The surface this antibody covers is built mostly from beta strands, with a small loop at one edge. An exposed phenylalanine, a proline and a methionine form a nonpolar patch, flanked by acidic and basic side chains. It belongs to a bacterial DUF3224 domain-containing protein, and our binder is an Fv with two chains, VH and VL. Every structure and binding effect you will meet is computed, and none is measured.

Here is the target: MNAKGTFTIEFRPEPPLDQADGITLARMSGDKRFSGPLEAESAVHMLSARASEHDSAAYVAIERVVGTLGGKRGSFVLVHRGVSDRGQLALTVAVVPDSGTGALRGLSGEMAIAIEDGAHHYDFEYSLPS

And here is the starting design: VH: EVQLVESGGGLVQPGGSLRLSCAASGFTVSFFVMHWVRQAPGKGLEWVGWILLSRGETDYADSVKGRFTISADTSKNTAYLQMNSLRAEDTAVYYCARLEITGGYWGQGTLVTVSS VL: DIQMTQSPSSLSASVGDRVTITCRASQDVMDILAWYQQKPGKAPKLLIYSASYLQSGVPSRFSGSGSGTDFTLTISSLQPEDFATYYCQQNLYMNKTFGQGTKVEIK

Folding the sequences together gives this model.
Amino acid sequence: MNAKGTFTIEFRPEPPLDQADGITLARMSGDKRFSGPLEAESAVHMLSARASEHDSAAYVAIERVVGTLGGKRGSFVLVHRGVSDRGQLALTVAVVPDSGTGALRGLSGEMAIAIEDGAHHYDFEYSLPS
Amino acid sequence: EVQLVESGGGLVQPGGSLRLSCAASGFTVSFFVMHWVRQAPGKGLEWVGWILLSRGETDYADSVKGRFTISADTSKNTAYLQMNSLRAEDTAVYYCARLEITGGYWGQGTLVTVSS
Amino acid sequence: DIQMTQSPSSLSASVGDRVTITCRASQDVMDILAWYQQKPGKAPKLLIYSASYLQSGVPSRFSGSGSGTDFTLTISSLQPEDFATYYCQQNLYMNKTFGQGTKVEIK
């Protein structure tokens, strides 16, 4: 099954965790709103590292998504792992096993994220048990 | 289409108060961070504060803390900037805005002049 | 607070010139930086978001680059309607900061 739509994200001010020798480690807290077949909100908890000299970076994030997916109400958790090697991005975003609740119990899936036409887009490929 | 329309600007004495309104259309104001930004005559843009009503949160620039309050009314889809204890340096065009990572939407601005 | 410093403060150029404006952040802001154009008496207009993405309806002669702390706005062939003041803005955190502005004048 597939869901495609957009989301917004806003980050709160937080001091960096560590900043030395051109390397910045940060914790970031964000709020997301998803629109489309996924109509939901999430709180995002992110840890990141940037090496500014060559524009390399990594992040991990966990977020609880609460709302409806294809008309089914519940919640689930996404886990992110992103690495940029001098601008070459490798990103995975996946449902944490057994994190689905309500009508989303048993949800599994992976999400692709892109920026197009002034918006963050999601492309969520998912399965629910029969 | 996203639209923001400010109103309520005018002439006010130092020490006075004024409330600005930001009427929003094309989105629900309580679901987004609403910002106020000002620009004194001949000067650059200065962020004033934000509200995220769904979380009951606000924050302000140091230059206005304790004097300005941002609020919103979901039934009117409108954000407000209450300005108290106004000073001459508060003279500016005041904009409301959405300043998201992938987009920026601004109203036309409303002029506040603080002068004796 | 994150300080945003633009260079130059002002410049004069001829129609058809390539114009470059730089912006430096006091801290790493990733690629989450916006560029605005403002004409006298008007609200700021978004040109570029996330350092390099062109806003819909903005002419392709505008481009942006950079990440971390150093960013550049380029106008590849200056037109008469590009007379304006340009602002960079860090957009990573909700407490926004703007550069002081760069005034572009046509010779």

Numbering runs sequentially along each chain rather than following an antibody scheme. Binder residues carry the label VH or VL, and unlabelled ones are the target's.

At the outset, CDR-L3 lies across the target's Glu10 to Pro13, and CDR-H3 reaches Phe11, Gly118 and His120. Around them, VH Arg55 pairs with Asp31, VH Glu57 with Arg12, and VL Asp28 with Arg50. This is our working design, and each mutant is compared with the best design up to that point.

We begin with VH Gly103 to Asp and VL Met94 to Leu. The predicted effect is strongly negative. VL Met94, in CDR-L3, lies against Glu10, Phe11 and Arg12 and shares a backbone hydrogen bond with Phe11, while VH Gly103, in CDR-H3, has no lasting target contact. The mutant cannot be placed reliably. Branched leucine may fit less well than flexible methionine, or the loop may need its glycine.

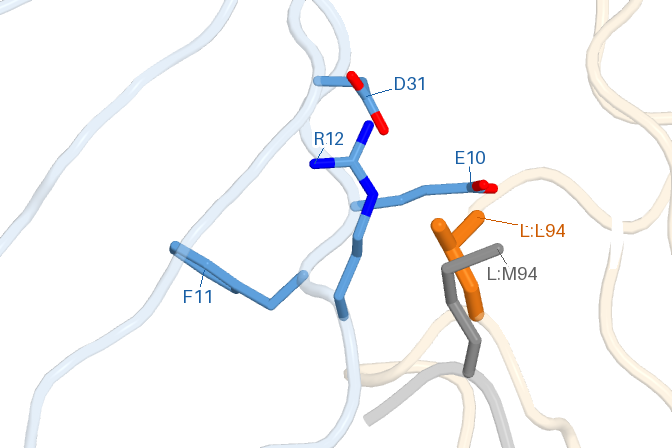
VL Met94 to Leu near Glu10, Phe11, Arg12 and Asp31, with the old side chain gray, the new one orange and the target's residues blue. The close-ups each come from a single predicted structure, whose polar contacts are dashed; the text follows the consensus of the predictions, so the two can differ.

Now pair VL Met94 to Leu with VL Lys96 to Arg, and the modelled interface deteriorates. VL Lys96 only grazes Glu10, and arginine keeps its charge, yet no dependable binding geometry emerges. Suspicion falls on the leucine common to both mutants, though it is never tested alone.

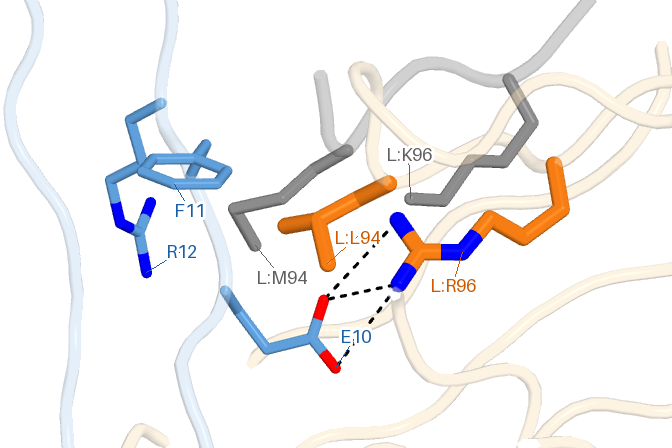
VL Met94 to Leu and VL Lys96 to Arg beside Glu10, Phe11 and Arg12.

Changing VH Ser54 to Arg and VH Glu100 to Asp is predicted to diminish binding sharply. The serine, in CDR-H2, makes no steady contact, and the glutamate, in CDR-H3, sits near the like charge of Glu10. Shortening that acid sounds reasonable, but the mutant's position is too uncertain to show what either change does.

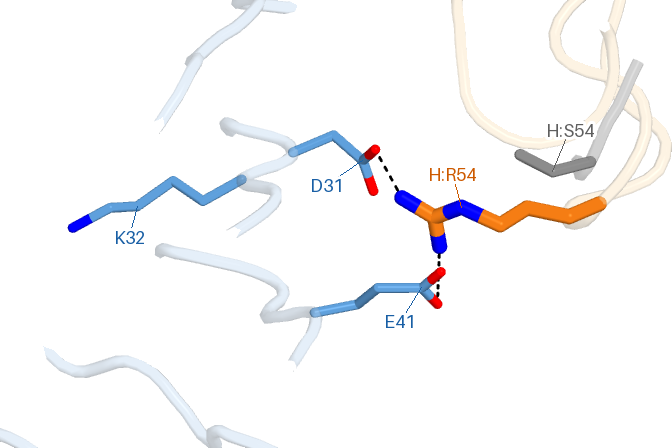
VH Ser54 to Arg near Asp31, Lys32 and Glu41.

With VL Tyr53 to Arg and VL Tyr93 to Glu, the predicted effect is heavily negative. VL Tyr53, in CDR-L2, has no regular partner, but VL Tyr93 covers Phe11, Arg12, Pro13 and Met28. No convincing complex forms in the model. Trading an aromatic ring for a charge on this largely nonpolar patch is a plausible cause.

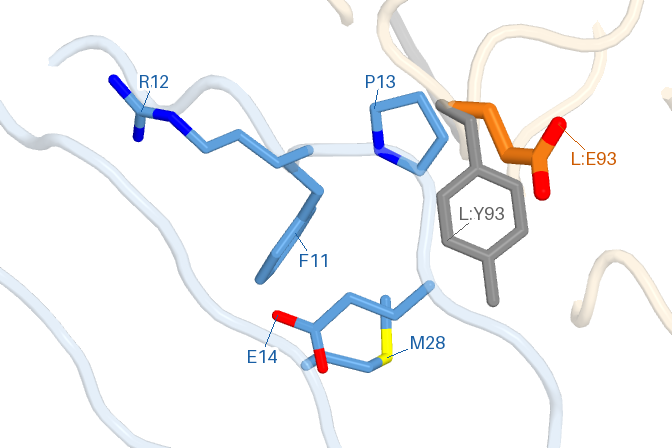
VL Tyr93 to Glu, laid onto the earlier design's pose, near Phe11, Arg12, Pro13 and Met28.

Next come VL Asp28 to Pro and VL Asn95 to Glu, and the modelled interface deteriorates badly. The aspartate, in CDR-L1, forms a salt bridge with Arg50, and the asparagine rests on Pro13. Proline cannot make that bridge, and glutamate brings charge to a nonpolar neighbour. Without a trustworthy pose, either remains a suspect.

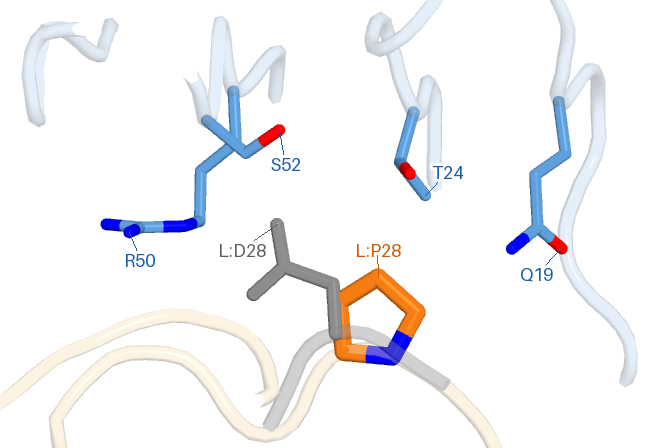
VL Asp28 to Pro, laid onto the earlier design's pose, near Gln19, Thr24, Arg50 and Ser52.

What about VH Ser54 to Arg by itself? It is predicted to diminish binding greatly. The serine has no steady contact to lose, and the arginine mutant finds no clear placement, so the contacts offer no explanation. We learn only that this change does poorly in these surroundings.

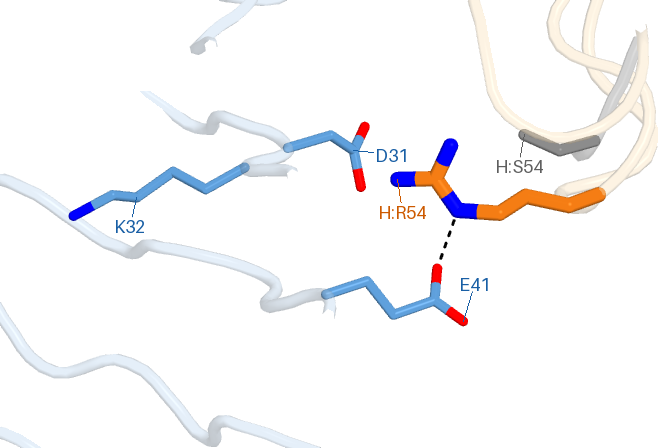
VH Ser54 to Arg, with Asp31, Lys32 and Glu41 drawn.

For VH Phe31 to His with VH Leu52 to Lys, the predicted effect is about neutral. In CDR-H1, histidine keeps the phenylalanine's packing against Arg33 and adds a hydrogen bond. Lysine settles against Asp31, which the leucine only brushed. Meanwhile VL Asp28 stops packing against Arg50, so gains and losses may cancel. We keep the starting design.

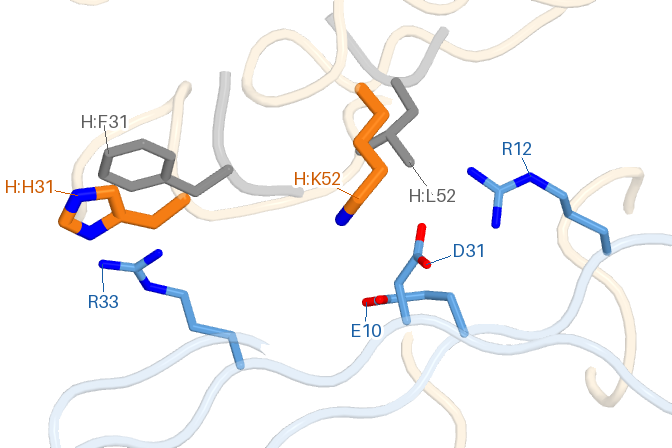
VH Leu52 to Lys and VH Phe31 to His near Glu10, Arg12, Asp31 and Arg33.

Take VH Leu52 to Phe together with VH Glu100 to Arg. The modelled interface deteriorates severely. You might expect arginine to turn repulsion from Glu10 into attraction, and phenylalanine to reach further toward Asp31. But the model cannot settle on a pose. Both side chains are larger, so crowding is possible, though unproven.

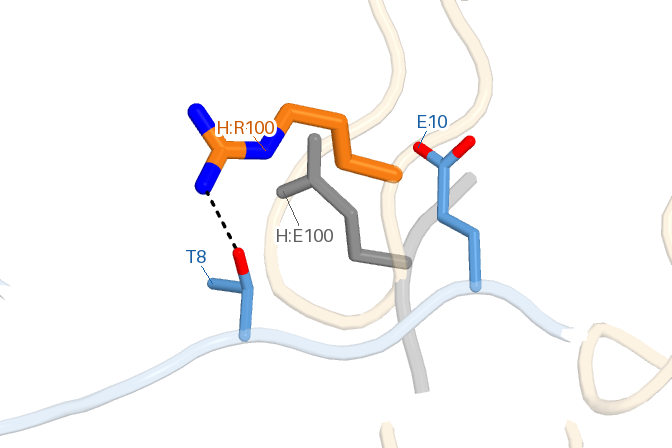
VH Glu100 to Arg beside Thr8 and Glu10.

The mutant with VH Thr102 to Gly and VL Tyr49 to Arg is predicted to diminish binding. The threonine rests on Gly118 and hydrogen-bonds to its backbone, while the framework tyrosine skims Asp117 and Gly118. The mutant's placement is unreliable. Removing the threonine side chain may loosen the hold on this loop, although the arginine could also contribute.

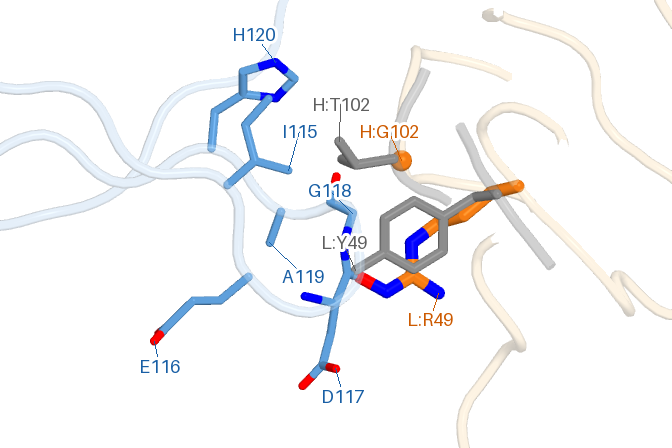
VL Tyr49 to Arg and VH Thr102 to Gly near the stretch from Ile115 to His120.

Now combine VH Leu52 to Phe and VH Ser54 to Arg. The predicted effect is strongly positive. Phenylalanine packs against Asp31. Arginine, replacing an idle serine, forms salt bridges with Asp31 and Glu41 and hydrogen-bonds to the backbone of Lys32 and Ser42. Its long, positive side chain suits a site offering both acids and backbone oxygens. Elsewhere VL Ile32 gains Phe11, while CDR-L1 loses its packing on Arg50.

Remember that this arginine did poorly alone. I infer that the neighbouring ring helps position it or its loop, though the phenylalanine is never tested singly. Both changes enter the working design.

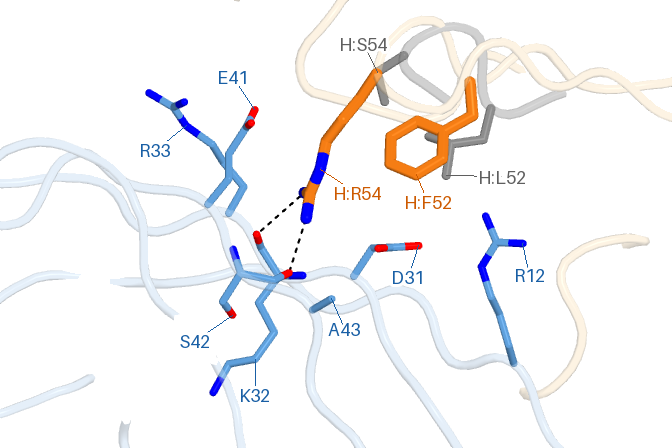
VH Ser54 to Arg and VH Leu52 to Phe near Asp31, Lys32, Glu41 and Ser42.

On this background we try VH Gly103 to Asp alone, and the modelled interface deteriorates drastically. The glycine has no steady target contact, yet replacing it leaves no credible pose. CDR-H3 may need its backbone freedom, or lack room for a charged side chain. That could also account for much of the first mutant's loss.

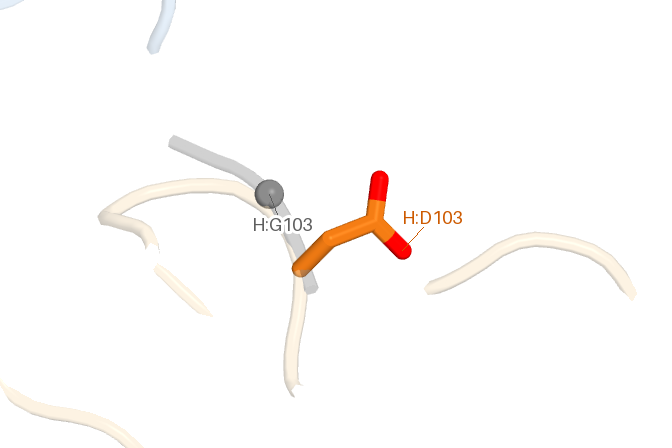
VH Gly103 to Asp, with no target residue close enough to be drawn.

Changing VH Phe31 to Gly and VH Ile101 to Gln has a large negative predicted effect. Glycine gives up the packing on Arg33, offering only a backbone hydrogen bond. Glutamine leaves Phe11, where the isoleucine sat, for Thr8 and the backbone of Ile9. The whole binder shifts: CDR-L2 gains contacts at Asp117 and Gly118, but VH loses packing on Thr8, Glu10 and Asp31. The new contacts apparently do not make up for the old.

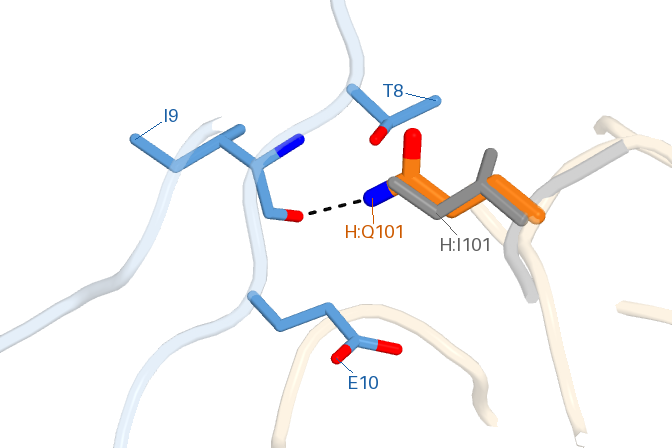
VH Ile101 to Gln near Thr8, Ile9 and Glu10, with the old binder laid onto the new pose.

VH Arg55 to Gln, in CDR-H2, is predicted to diminish binding. The arginine bridges to Asp31 while sitting near the like charge of Arg12, and glutamine hardly reaches either. VH Arg54 loses its own bridge to Asp31 too. Holding that aspartate seems to matter more than relieving the repulsion.

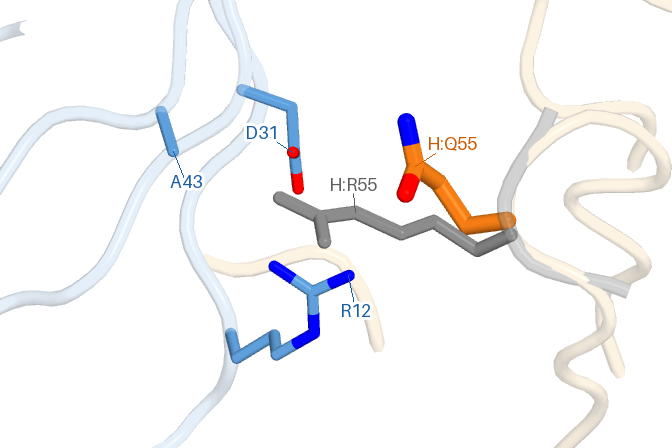
VH Arg55 to Gln near Arg12, Asp31 and Ala43.

With VH Arg54 to Leu, the predicted effect is steeply negative, and no well-defined pose survives. Leucine can supply neither the salt bridges to Asp31 and Glu41 nor the side-chain hydrogen bonds to the target's backbone. This suggests that VH Phe52 needs the arginine beside it, and that nonpolar bulk is no substitute.

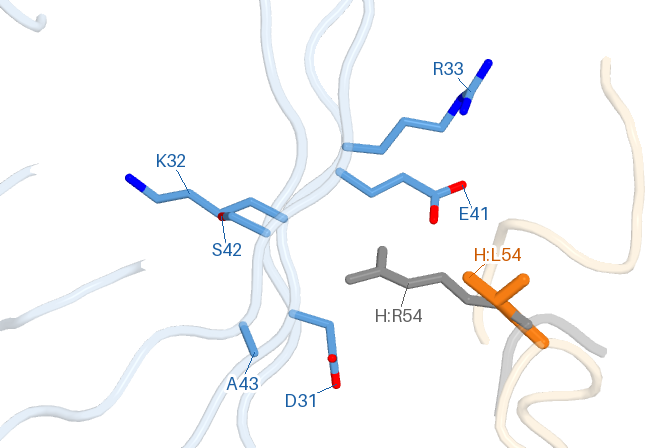
VH Arg54 to Leu near Asp31, Lys32, Glu41 and Ser42.

We turn to VL Leu92 to Ile and VL Tyr93 to Val, and the modelled interface deteriorates markedly. The leucine covers Phe11 and Pro13, whereas isoleucine touches Met28 instead. The tyrosine by now rests only on Pro13, and valine reaches Phe11 and Arg12 as well. That looks harmless locally, but VH Arg54 loses Asp31 and comes near the positive Arg33. Reshaping CDR-L3 may disturb the seating of the other chain.

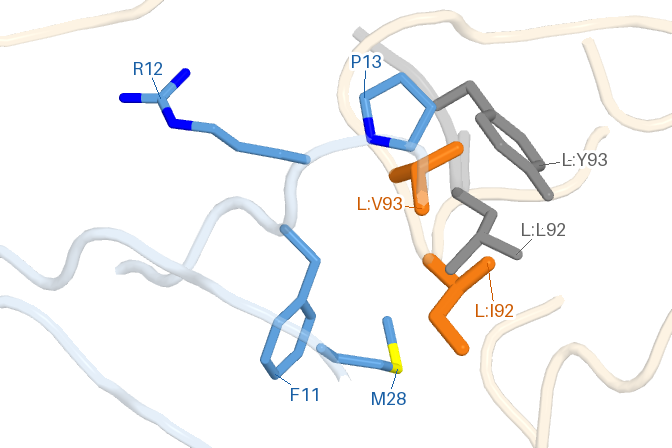
VL Tyr93 to Val and VL Leu92 to Ile near Phe11, Arg12, Pro13 and Met28.

Changing VH Glu100 to Asp and VL Lys96 to Arg is predicted to boost binding. The shorter acid gives up contact with Thr8 and remains near Glu10. Arginine keeps the salt bridge to Glu10 that the lysine makes in the working design, and VH Ile101 gains Ile9. These modest differences do not clearly explain the gain, nor can we credit either change alone. Both appeared in losing mutants with other partners, and both now join the working design.

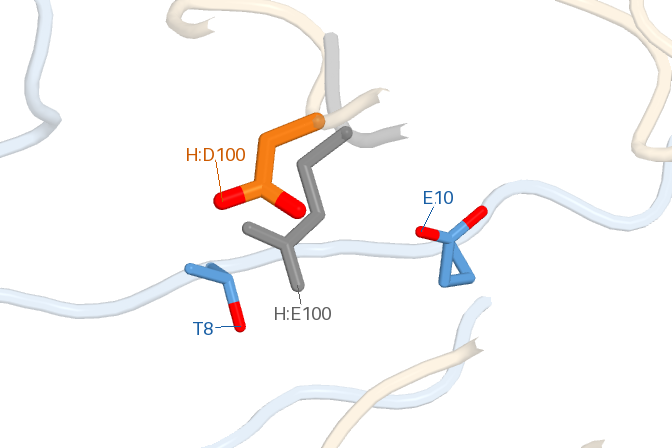
VH Glu100 to Asp beside Thr8 and Glu10.

Then we change VH Ile101 to Asp, and the modelled interface improves. Isoleucine lies against Ile9 and Phe11. Aspartate lets go of Ile9, keeps Phe11, and both packs against and hydrogen-bonds to His120. VH Thr102 also gains Ile115, and VH Asp100 is no longer close to Glu10. A short acceptor seems well matched to the histidine, whereas the longer glutamine, in its double mutant, went elsewhere. We carry this change forward.

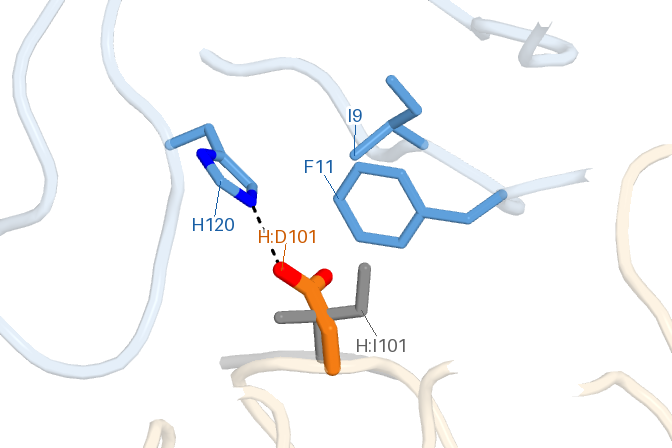
VH Ile101 to Asp near Ile9, Phe11 and His120.

That gives us the best design overall, with VH Phe52, VH Arg54, VH Asp100, VH Asp101 and VL Arg96. It has a confidently modelled interface and is predicted to bind far better than the start.

Its sequence is: VH: EVQLVESGGGLVQPGGSLRLSCAASGFTVSFFVMHWVRQAPGKGLEWVGWIFLRRGETDYADSVKGRFTISADTSKNTAYLQMNSLRAEDTAVYYCARLDDTGGYWGQGTLVTVSS VL: DIQMTQSPSSLSASVGDRVTITCRASQDVMDILAWYQQKPGKAPKLLIYSASYLQSGVPSRFSGSGSGTDFTLTISSLQPEDFATYYCQQNLYMNRTFGQGTKVEIK

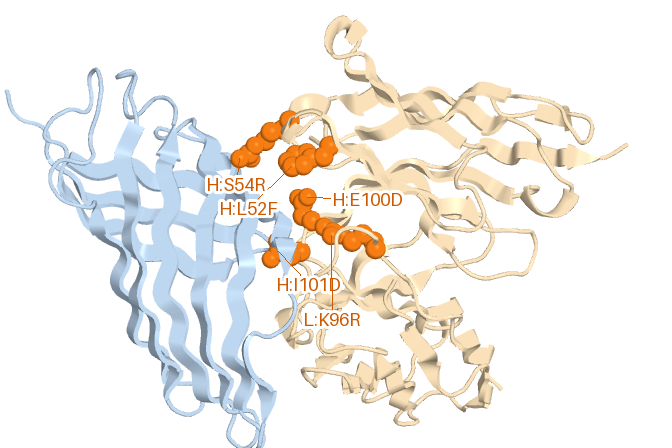
The whole final complex, with the target pale blue, the binder pale orange and the side chains that differ from the start as orange spheres.

So what does this target want? At Asp31 and Glu41, the predictions favor positive, hydrogen-bonding side chains: VH Arg54, accompanied by VH Phe52, with VH Arg55 also holding Asp31. At Glu10 they favor VL Arg96 together with the short VH Asp100, and at His120, a small acceptor, VH Asp101.

Over Phe11 and Pro13, they favor keeping the nonpolar and aromatic shapes of VL Leu92 and VL Tyr93, with VL Met94 alongside on Glu10. VH Phe31 on Arg33, VH Thr102 on Gly118 and the bridges from VH Glu57 to Arg12 and VL Asp28 to Arg50 complete the rim, though none is tested in isolation.

The predictions argue against removing either CDR-H2 arginine, putting aspartate in place of VH Gly103, or placing acids over the nonpolar patch. They also favor judging neighbouring changes together, because an arginine that does poorly alone can become an anchor with a suitable side chain next to it.